The target is a transcriptional regulator from Actinomycetes, and the sequence shown may be a single domain of the protein. Its binding site is largely helical, with hydrophobic side chains interspersed among charged ones and a short loop alongside.

Target sequence: MATDGFDPVIHPPPVLRICAFLEPVREEDFVALRDLLGTSDSTLNHQLETLAAAHYIDQWRFKRMGRNTVRIALSASGRRAFRAHLAALERLVEATPEQRSRNA

The starting design is an 81-residue minibinder: SEEVDLENMTFDELIEYGEKLAKKMDEAGKELRRYLKYIRKRMKKARKKKGGKKTKEEEIEEILYQLRRVLEIFGLLFKVQ

Predicted structure:
Amino acid sequence: MATDGFDPVIHPPPVLRICAFLEPVREEDFVALRDLLGTSDSTLNHQLETLAAAHYIDQWRFKRMGRNTVRIALSASGRRAFRAHLAALERLVEATPEQRSRNA
Amino acid sequence: SEEVDLENMTFDELIEYGEKLAKKMDEAGKELRRYLKYIRKRMKKARKKKGGKKTKEEEIEEILYQLRRVLEIFGLLFKVQ
Repeated sequence: MATDGFDPVIHPPPVLRICAFLEPVREEDFVALRDLLGTSDSTLNHQLETLAAAHYIDQWRFKRMGRNTVRIALSASGRRAFRAHLAALERLVEATPEQRSRNA
Repeated sequence: SEEVDLENMTFDELIEYGEKLAKKMDEAGKELRRYLKYIRKRMKKARKKKGGKKTKEEEIEEILYQLRRVLEIFGLLFKVQ
């Protein structure tokens, strides 16, 4: 049961928090996400490459007002994987209090 | 963090582990505070929006949903007890 929904691609804390900010929105600006994380373009791109390799994000590049704009969203599979991962974390947290009843 | 074998660590290893935990909590907390500032600005703009009242209400409800969801997720990620 330890493997039900747990996702090692998503679990590293920086990636986990990227997913947390993306999950409740349809899409987000790369710059806004970078600023929320307080990180650099290169660091954020590296973390997004991890998600892209797993097919967990979609990215769109276009020009707006002469500027390159990048928008990012969790893909359908990324949303499912993240929600399954959160459910797995919830079970782990709940099992810790329940484990007390076995050992007491 | 609670599954780490603390009993087999030296004092220096325990101190280093504690510093890593503190740093992770600080980083997540800073991100959440930036998010709260960001979402407050979005709510302020949504409340000033001039247009159909239904569109304004929908935008406000989206922002509330997003805030509640981020807080739920971060609450899960922080293991306090």

All structures and binding outcomes here come from computation, not from experiment.

The binder engages the site with two helices. On helix 2, Glu31 forms a salt bridge with target Arg17, while Arg34, Tyr35 and Tyr38 gather around target Leu36. Helix 3 runs from the target's Pro24 loop past its Phe21 and on to its Leu86 and Leu89. Each step changes the parent sequence, meaning the highest-ranked binder so far.

## Step 1

The changes Glu27Lys, Arg34Leu, Gln66Val and Leu76Phe give a design that ranks far lower than the parent sequence. In the parent, binder Arg34 hydrogen-bonds to the backbone of target Asp35, Leu36 and Leu37, which a leucine side chain cannot do. The variant has no reliable placement on the target, however, so its contacts are unknown and any of the four changes could be responsible.

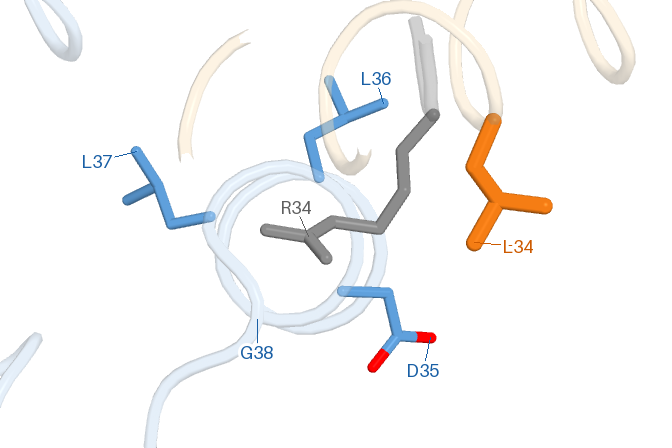
Arg34Leu is overlaid on the parent pose near target Asp35 to Gly38, with the old side chain in gray, the new one in orange and target residues in blue. Dashes in these pictures mark polar contacts in a single prediction; only those that persist from model to model count as bonds in the text.

## Step 2

With Tyr38Glu and Tyr65Glu, predicted affinity falls steeply. Binder Tyr38 originally hydrogen-bonds to target Glu28 and rests against target Leu36, while binder Tyr65 covers target Pro24. No dependable pose emerges, but glutamate plausibly sacrifices ring packing at both positions and brings a negative charge toward target Glu28.

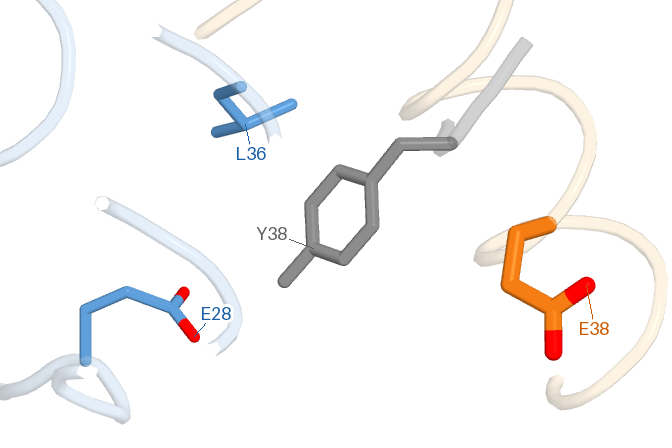
Tyr38Glu is superimposed on the parent pose beside target Glu28 and Leu36.

## Step 3

Together, Arg34Trp, Arg69Tyr, Phe74Trp and Leu76Phe are expected to reduce affinity greatly. Binder Arg69 makes a salt bridge with target Glu23 that neutral tyrosine cannot reproduce, and several bulky rings may also crowd the interface. Both explanations are tentative, since the variant's position is uncertain.

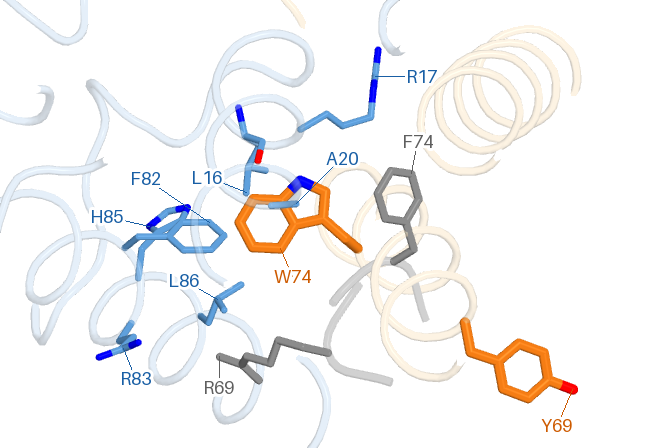
Phe74Trp and Arg69Tyr are laid onto the parent pose among target residues including Arg17, Ala20, Phe82 and Leu86.

## Step 4

Phe74Tyr and Leu76Met make the modelled interaction much weaker. In the parent sequence, Phe74 lies against target Arg17 and Phe21, and Leu76 against target Leu86, Leu89 and Glu90. An added hydroxyl and a more flexible hydrophobic chain are chemically modest changes, yet the binder no longer docks convincingly. The old contacts do not reveal why.

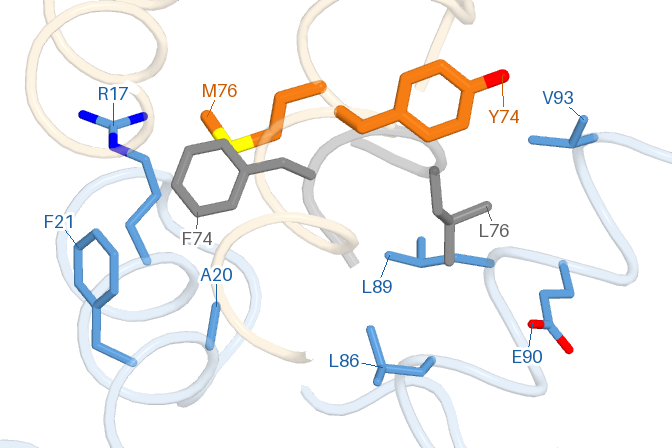
Phe74Tyr and Leu76Met appear on the parent pose with target Arg17, Phe21, Leu86 and Leu89.

## Step 5

Predicted affinity decreases sharply with Arg34Lys and Arg69Gln. Lysine preserves the charge at binder position 34 but lacks arginine's broad, flat hydrogen-bonding group. Glutamine removes the charge that pairs with target Glu23. Losing that pairing is a plausible cause, although there is no trustworthy new pose to inspect.

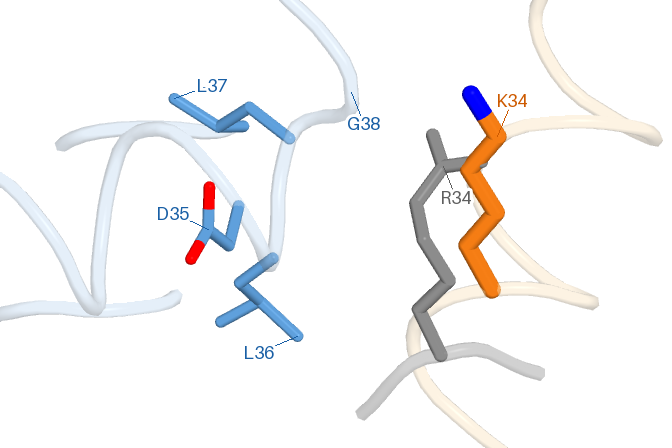
Arg34Lys is shown beside target Asp35, Leu36, Leu37 and Gly38.

## Step 6

The variant carrying Ala28Tyr and Val70Ile ranks lower. Binder Tyr28 touches target Arg17 as alanine did, and binder Ile70 keeps target Phe21 while also reaching Pro24. Meanwhile, binder Phe74 loses contact with target Arg17. The larger side chains may disturb neighboring packing, so a contact gained locally need not improve the whole interface.

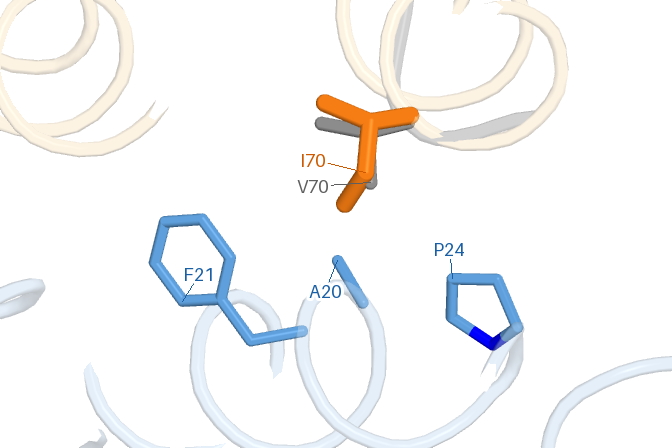
Val70Ile is shown with target Ala20, Phe21 and Pro24.

## Step 7

Combining Arg69Gln with Leu77Phe causes a large fall in predicted affinity. Glutamine again cannot form the salt bridge to target Glu23, and a rigid ring replaces the binder leucine that meets target Leu16. Either could matter, and the complex is too uncertain to distinguish them.

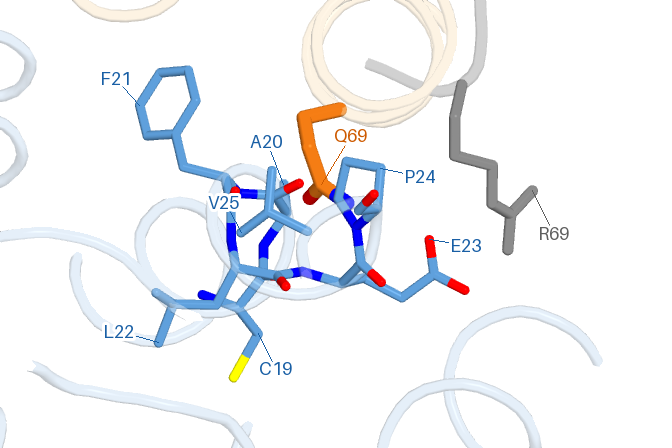
Arg69Gln is overlaid on the parent pose along target Cys19 to Val25, including Glu23.

## Step 8

Arg34Tyr and Phe74Tyr are expected to reduce affinity substantially. Tyrosine at binder position 34 has one hydroxyl where arginine offers several donors to the target backbone around Leu36. At position 74, a hydroxyl is added to the ring that meets target Arg17 and Phe21. Without a credible binding orientation, neither effect can be traced.

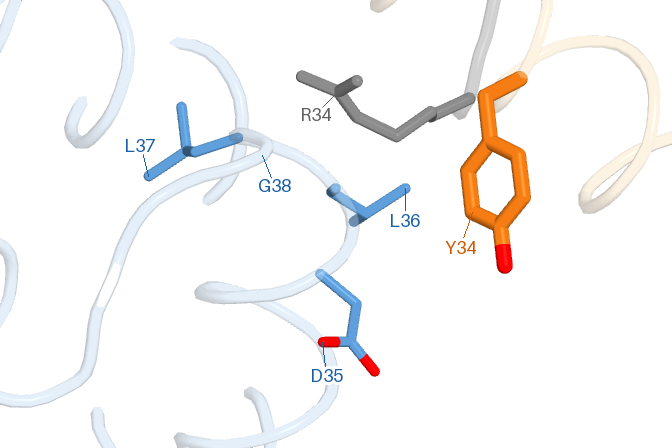
Arg34Tyr is drawn next to target Asp35 to Gly38.

## Step 9

A design with Tyr35Phe, Arg69Pro, Ile73Val and Phe74Trp ranks far lower. Proline removes the charge facing target Glu23 and, lacking a backbone amide hydrogen, may distort helix 3. Valine shortens the binder side chain that fits against target Ala20, Phe82 and Leu86. These are likely liabilities, though the variant cannot be placed with confidence.

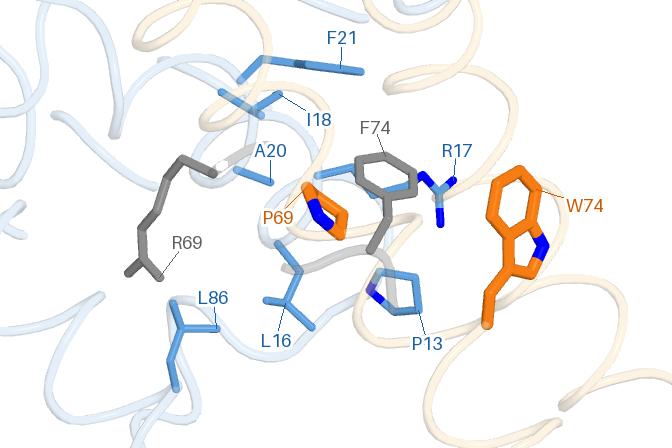
Phe74Trp and Arg69Pro are superimposed on the parent pose near target Leu16, Arg17, Ala20, Phe21 and Leu86.

## Step 10

The modelled interaction gets much weaker with Arg34Lys and Leu76Ala. Alanine is probably too short to replace leucine against target Leu86, Leu89 and Glu90, and lysine may hold the target backbone near Leu36 less well. The new arrangement remains unresolved.

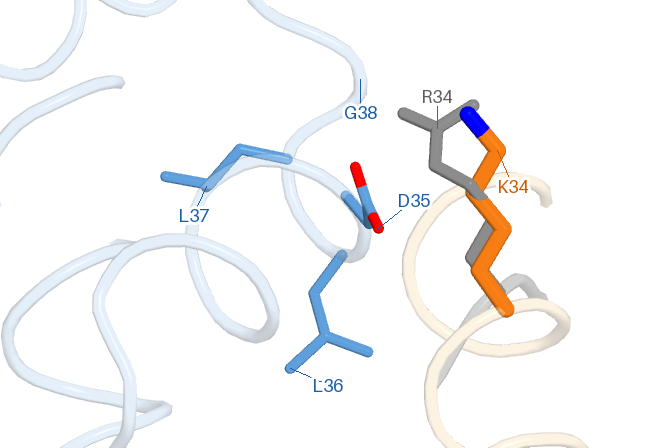
Arg34Lys appears alongside target Asp35 to Gly38.

## Step 11

After Tyr35Met and Leu76Met, predicted affinity decreases greatly. The parent's Tyr35 spans target Phe21 and Leu36, and its Leu76 meets the target helix bearing Leu86. Both replacements are hydrophobic, yet no reliable pose results, which suggests that shape matters at one or both positions.

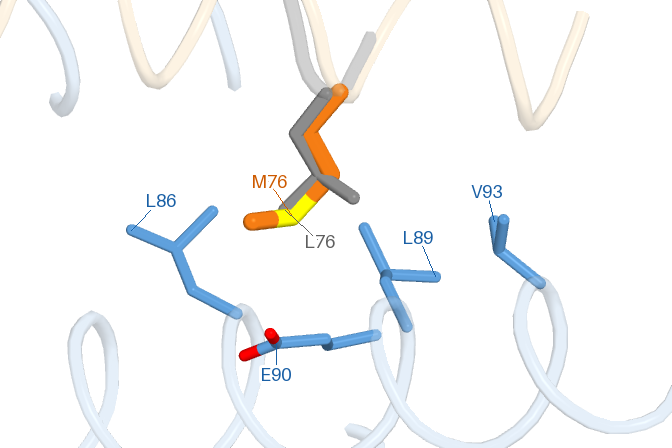
Leu76Met is shown with target Leu86, Leu89, Glu90 and Val93.

## Step 12

The pair Tyr35Leu and Tyr65Val ranks far below the parent sequence, which is still the starting design. Smaller aliphatic groups replace one binder ring that meets target Phe21 and Leu36 and another that covers target Pro24. Loss of these flat surfaces may explain the result, although the variant's docking is undetermined.

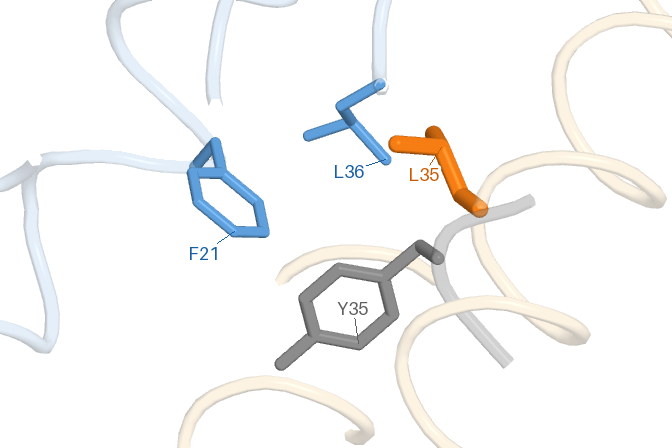
Tyr35Leu is drawn beside target Phe21 and Leu36.

## Step 13

With Glu31Ala and Phe74Tyr, predicted affinity falls sharply. Binder Ala31 retains contact with target Phe21 but loses target Leu37 and the salt bridge to Arg17. The binder shifts, and its residues 28 and 74 also leave target Arg17, although Tyr74 still meets target Phe21. This broad rearrangement may matter more than any single lost contact.

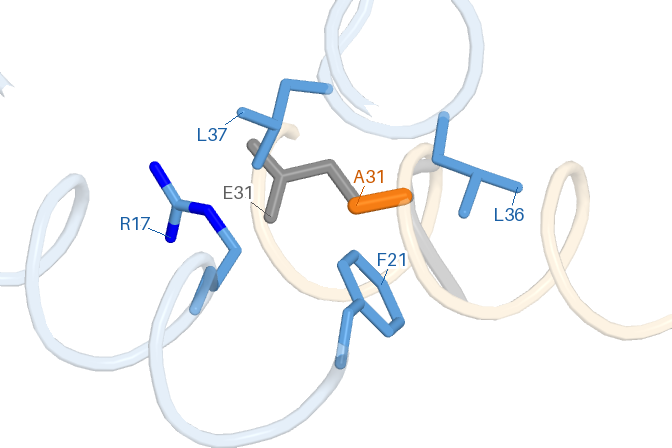
Glu31Ala is shown among target Arg17, Phe21, Leu36 and Leu37.

## Step 14

With Glu31Ser and Gly75Ala, predicted affinity rises, and both changes enter the parent sequence. Binder Ser31 also gives up the salt bridge to target Arg17 and keeps target Phe21, but unlike alanine it hydrogen-bonds to the backbone of target Leu36. Elsewhere, binder Ala28 loses its packing against target Arg17, and binder Arg34 loses its bond to target Asp35.

The salt bridge is thus dispensable in this setting. The new hydrogen bond may compensate for it, while binder Ala75, which has no persistent target contact, may stabilize helix 3 because alanine favors helices more than glycine does. The two contributions cannot be separated.

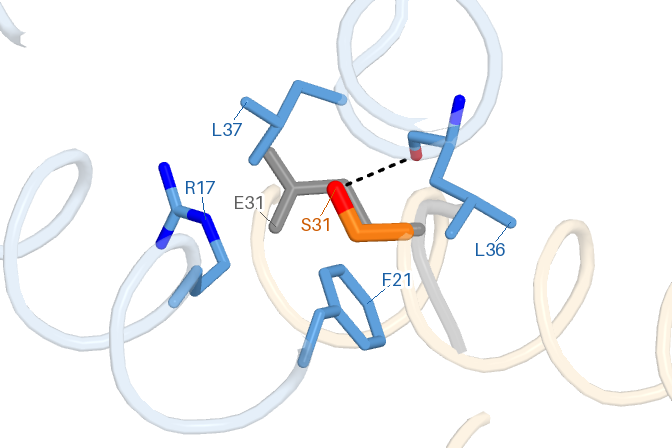
Glu31Ser is shown among target Arg17, Phe21, Leu36 and Leu37.

## Step 15

Arg34Lys, Glu59Val, Phe74Tyr and Phe78Leu are together expected to enhance affinity, and all four are carried forward. Binder Lys34 still rests on target Leu36, but neither it nor Ser31 now bonds to that residue's backbone. Binder Tyr74 keeps target Arg17 and Phe21 while losing Ala20. Binder positions 59 and 78 make no consistent target contact before or after.

These contacts do not explain the gain. Arg34Lys and Phe74Tyr both appear earlier in designs that rank far lower, so a change cannot be judged apart from its companions.

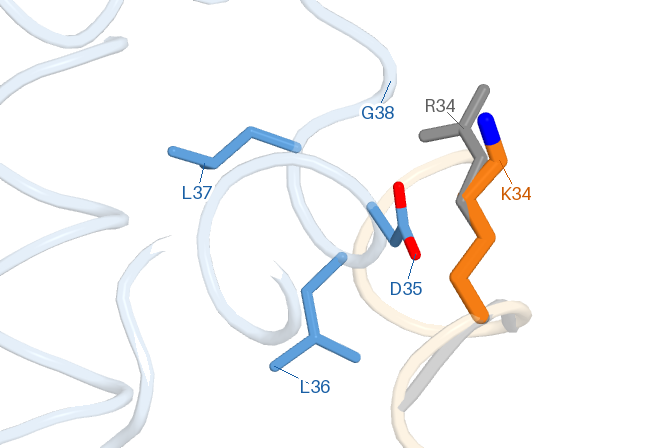
Arg34Lys is drawn with target Asp35, Leu36, Leu37 and Gly38.

## Step 16

Ala28Arg and the reversion Lys34Arg make the modelled interaction stronger, giving a new parent sequence. Binder Arg34 regains the hydrogen bond to the backbone of target Leu36 and packs against both Leu36 and Gly38. Its guanidinium group is well suited to the carbonyls typically exposed at a helix end. Binder Ala28 only grazed target Arg17, and Arg28 has no lasting target contact. Position 34 offers the more visible explanation, but an indirect contribution from position 28 remains possible.

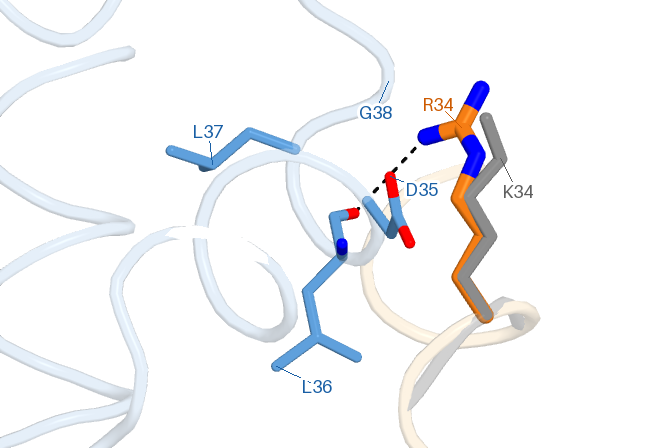
Lys34Arg is shown beside target Asp35 to Gly38.

## Step 17

Predicted affinity decreases with Tyr74Met and Gln81Leu, so neither is kept. Binder Met74 touches target Phe21 but not Arg17, suggesting that a ring spans the pair better. The binder's terminal residue trades target Gln99 for Pro13, and binder Arg69 comes near the like-charged target Arg83, which may add repulsion.

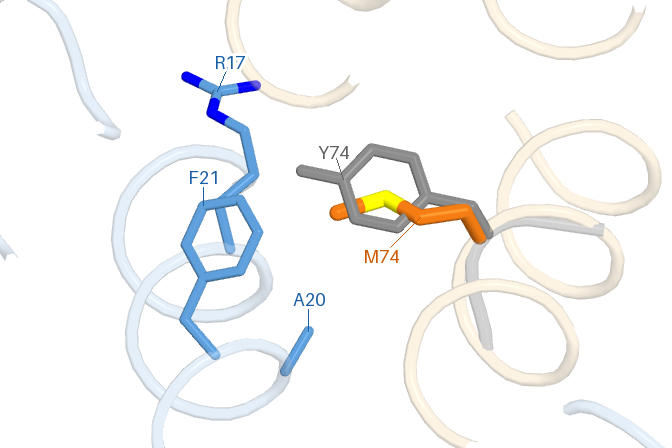
Tyr74Met appears with target Arg17, Ala20 and Phe21.

## Step 18

The combination Lys56Glu, Val70Gln, Tyr74Lys and Gln81Asn ranks lower, leaving the parent sequence unchanged. Binder Gln70 keeps target Phe21 and gains a hydrogen bond to the backbone of target Ala20. Binder Lys74, however, only brushes those two residues and loses target Arg17, whose positive charge may repel it.

The binder also loses the contacts of residue 81 with target Gln99 and of Tyr65 with target Pro24, and its Arg69 again approaches target Arg83. Binder position 56 has no regular target contact in either form. Together, the losses seem to outweigh the new bond.

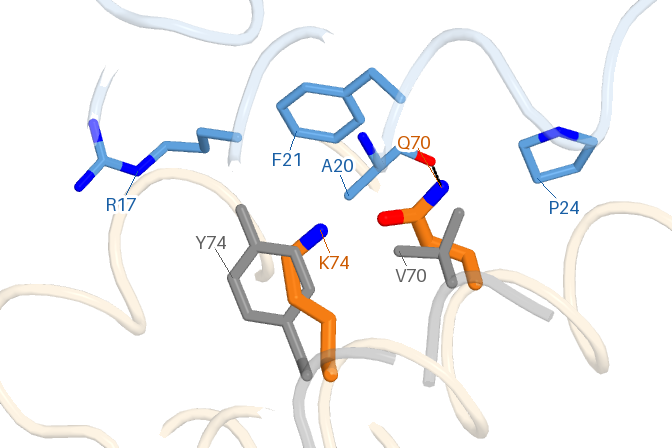
Val70Gln and Tyr74Lys are shown with target Arg17, Ala20, Phe21 and Pro24.

## The final design

The best design overall comes from step 16: SEEVDLENMTFDELIEYGEKLAKKMDERGKSLRRYLKYIRKRMKKARKKKGGKKTKEEVIEEILYQLRRVLEIYALLLKVQ

It carries Ala28Arg, Glu31Ser, Glu59Val, Phe74Tyr, Gly75Ala and Phe78Leu. It ranks far higher than the starting design, and its interface is predicted with confidence.

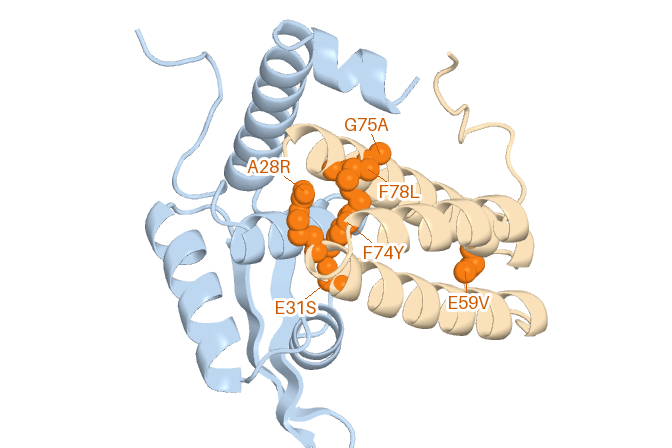
The final complex shows the target in pale blue and the binder in pale orange, with side chains that differ from the start as orange spheres.

Because every step combines changes, the target's preferences at single positions are inferences. The predictions favor a binder that surrounds target Phe21 with Ser31, Tyr35, Val70 and an aromatic residue at position 74 that also reaches target Arg17. Aliphatic side chains extend this surface: binder Ile73 meets target Ala20, Phe82 and Leu86, binder Leu76 meets target Leu86 and Leu89, and binder Leu77 meets target Leu16.

Around that core, the predictions favor binder Arg69 paired with target Glu23, Tyr38 bonded to target Glu28, and Tyr65 and Gln66 against the target's Pro24 loop. Arginine appears preferable at binder position 34, where it bonds to the target backbone, although lysine is tolerated in one combination. Serine can serve at position 31 without a salt bridge.

The predictions disfavor designs that replace binder Arg69 or Leu76, remove the rings at positions 35, 38 or 65, enlarge Val70, or put a flexible chain at position 74. Gains instead accompany a small polar residue at position 31 and changes away from direct contact, with the hydrophobic core largely preserved.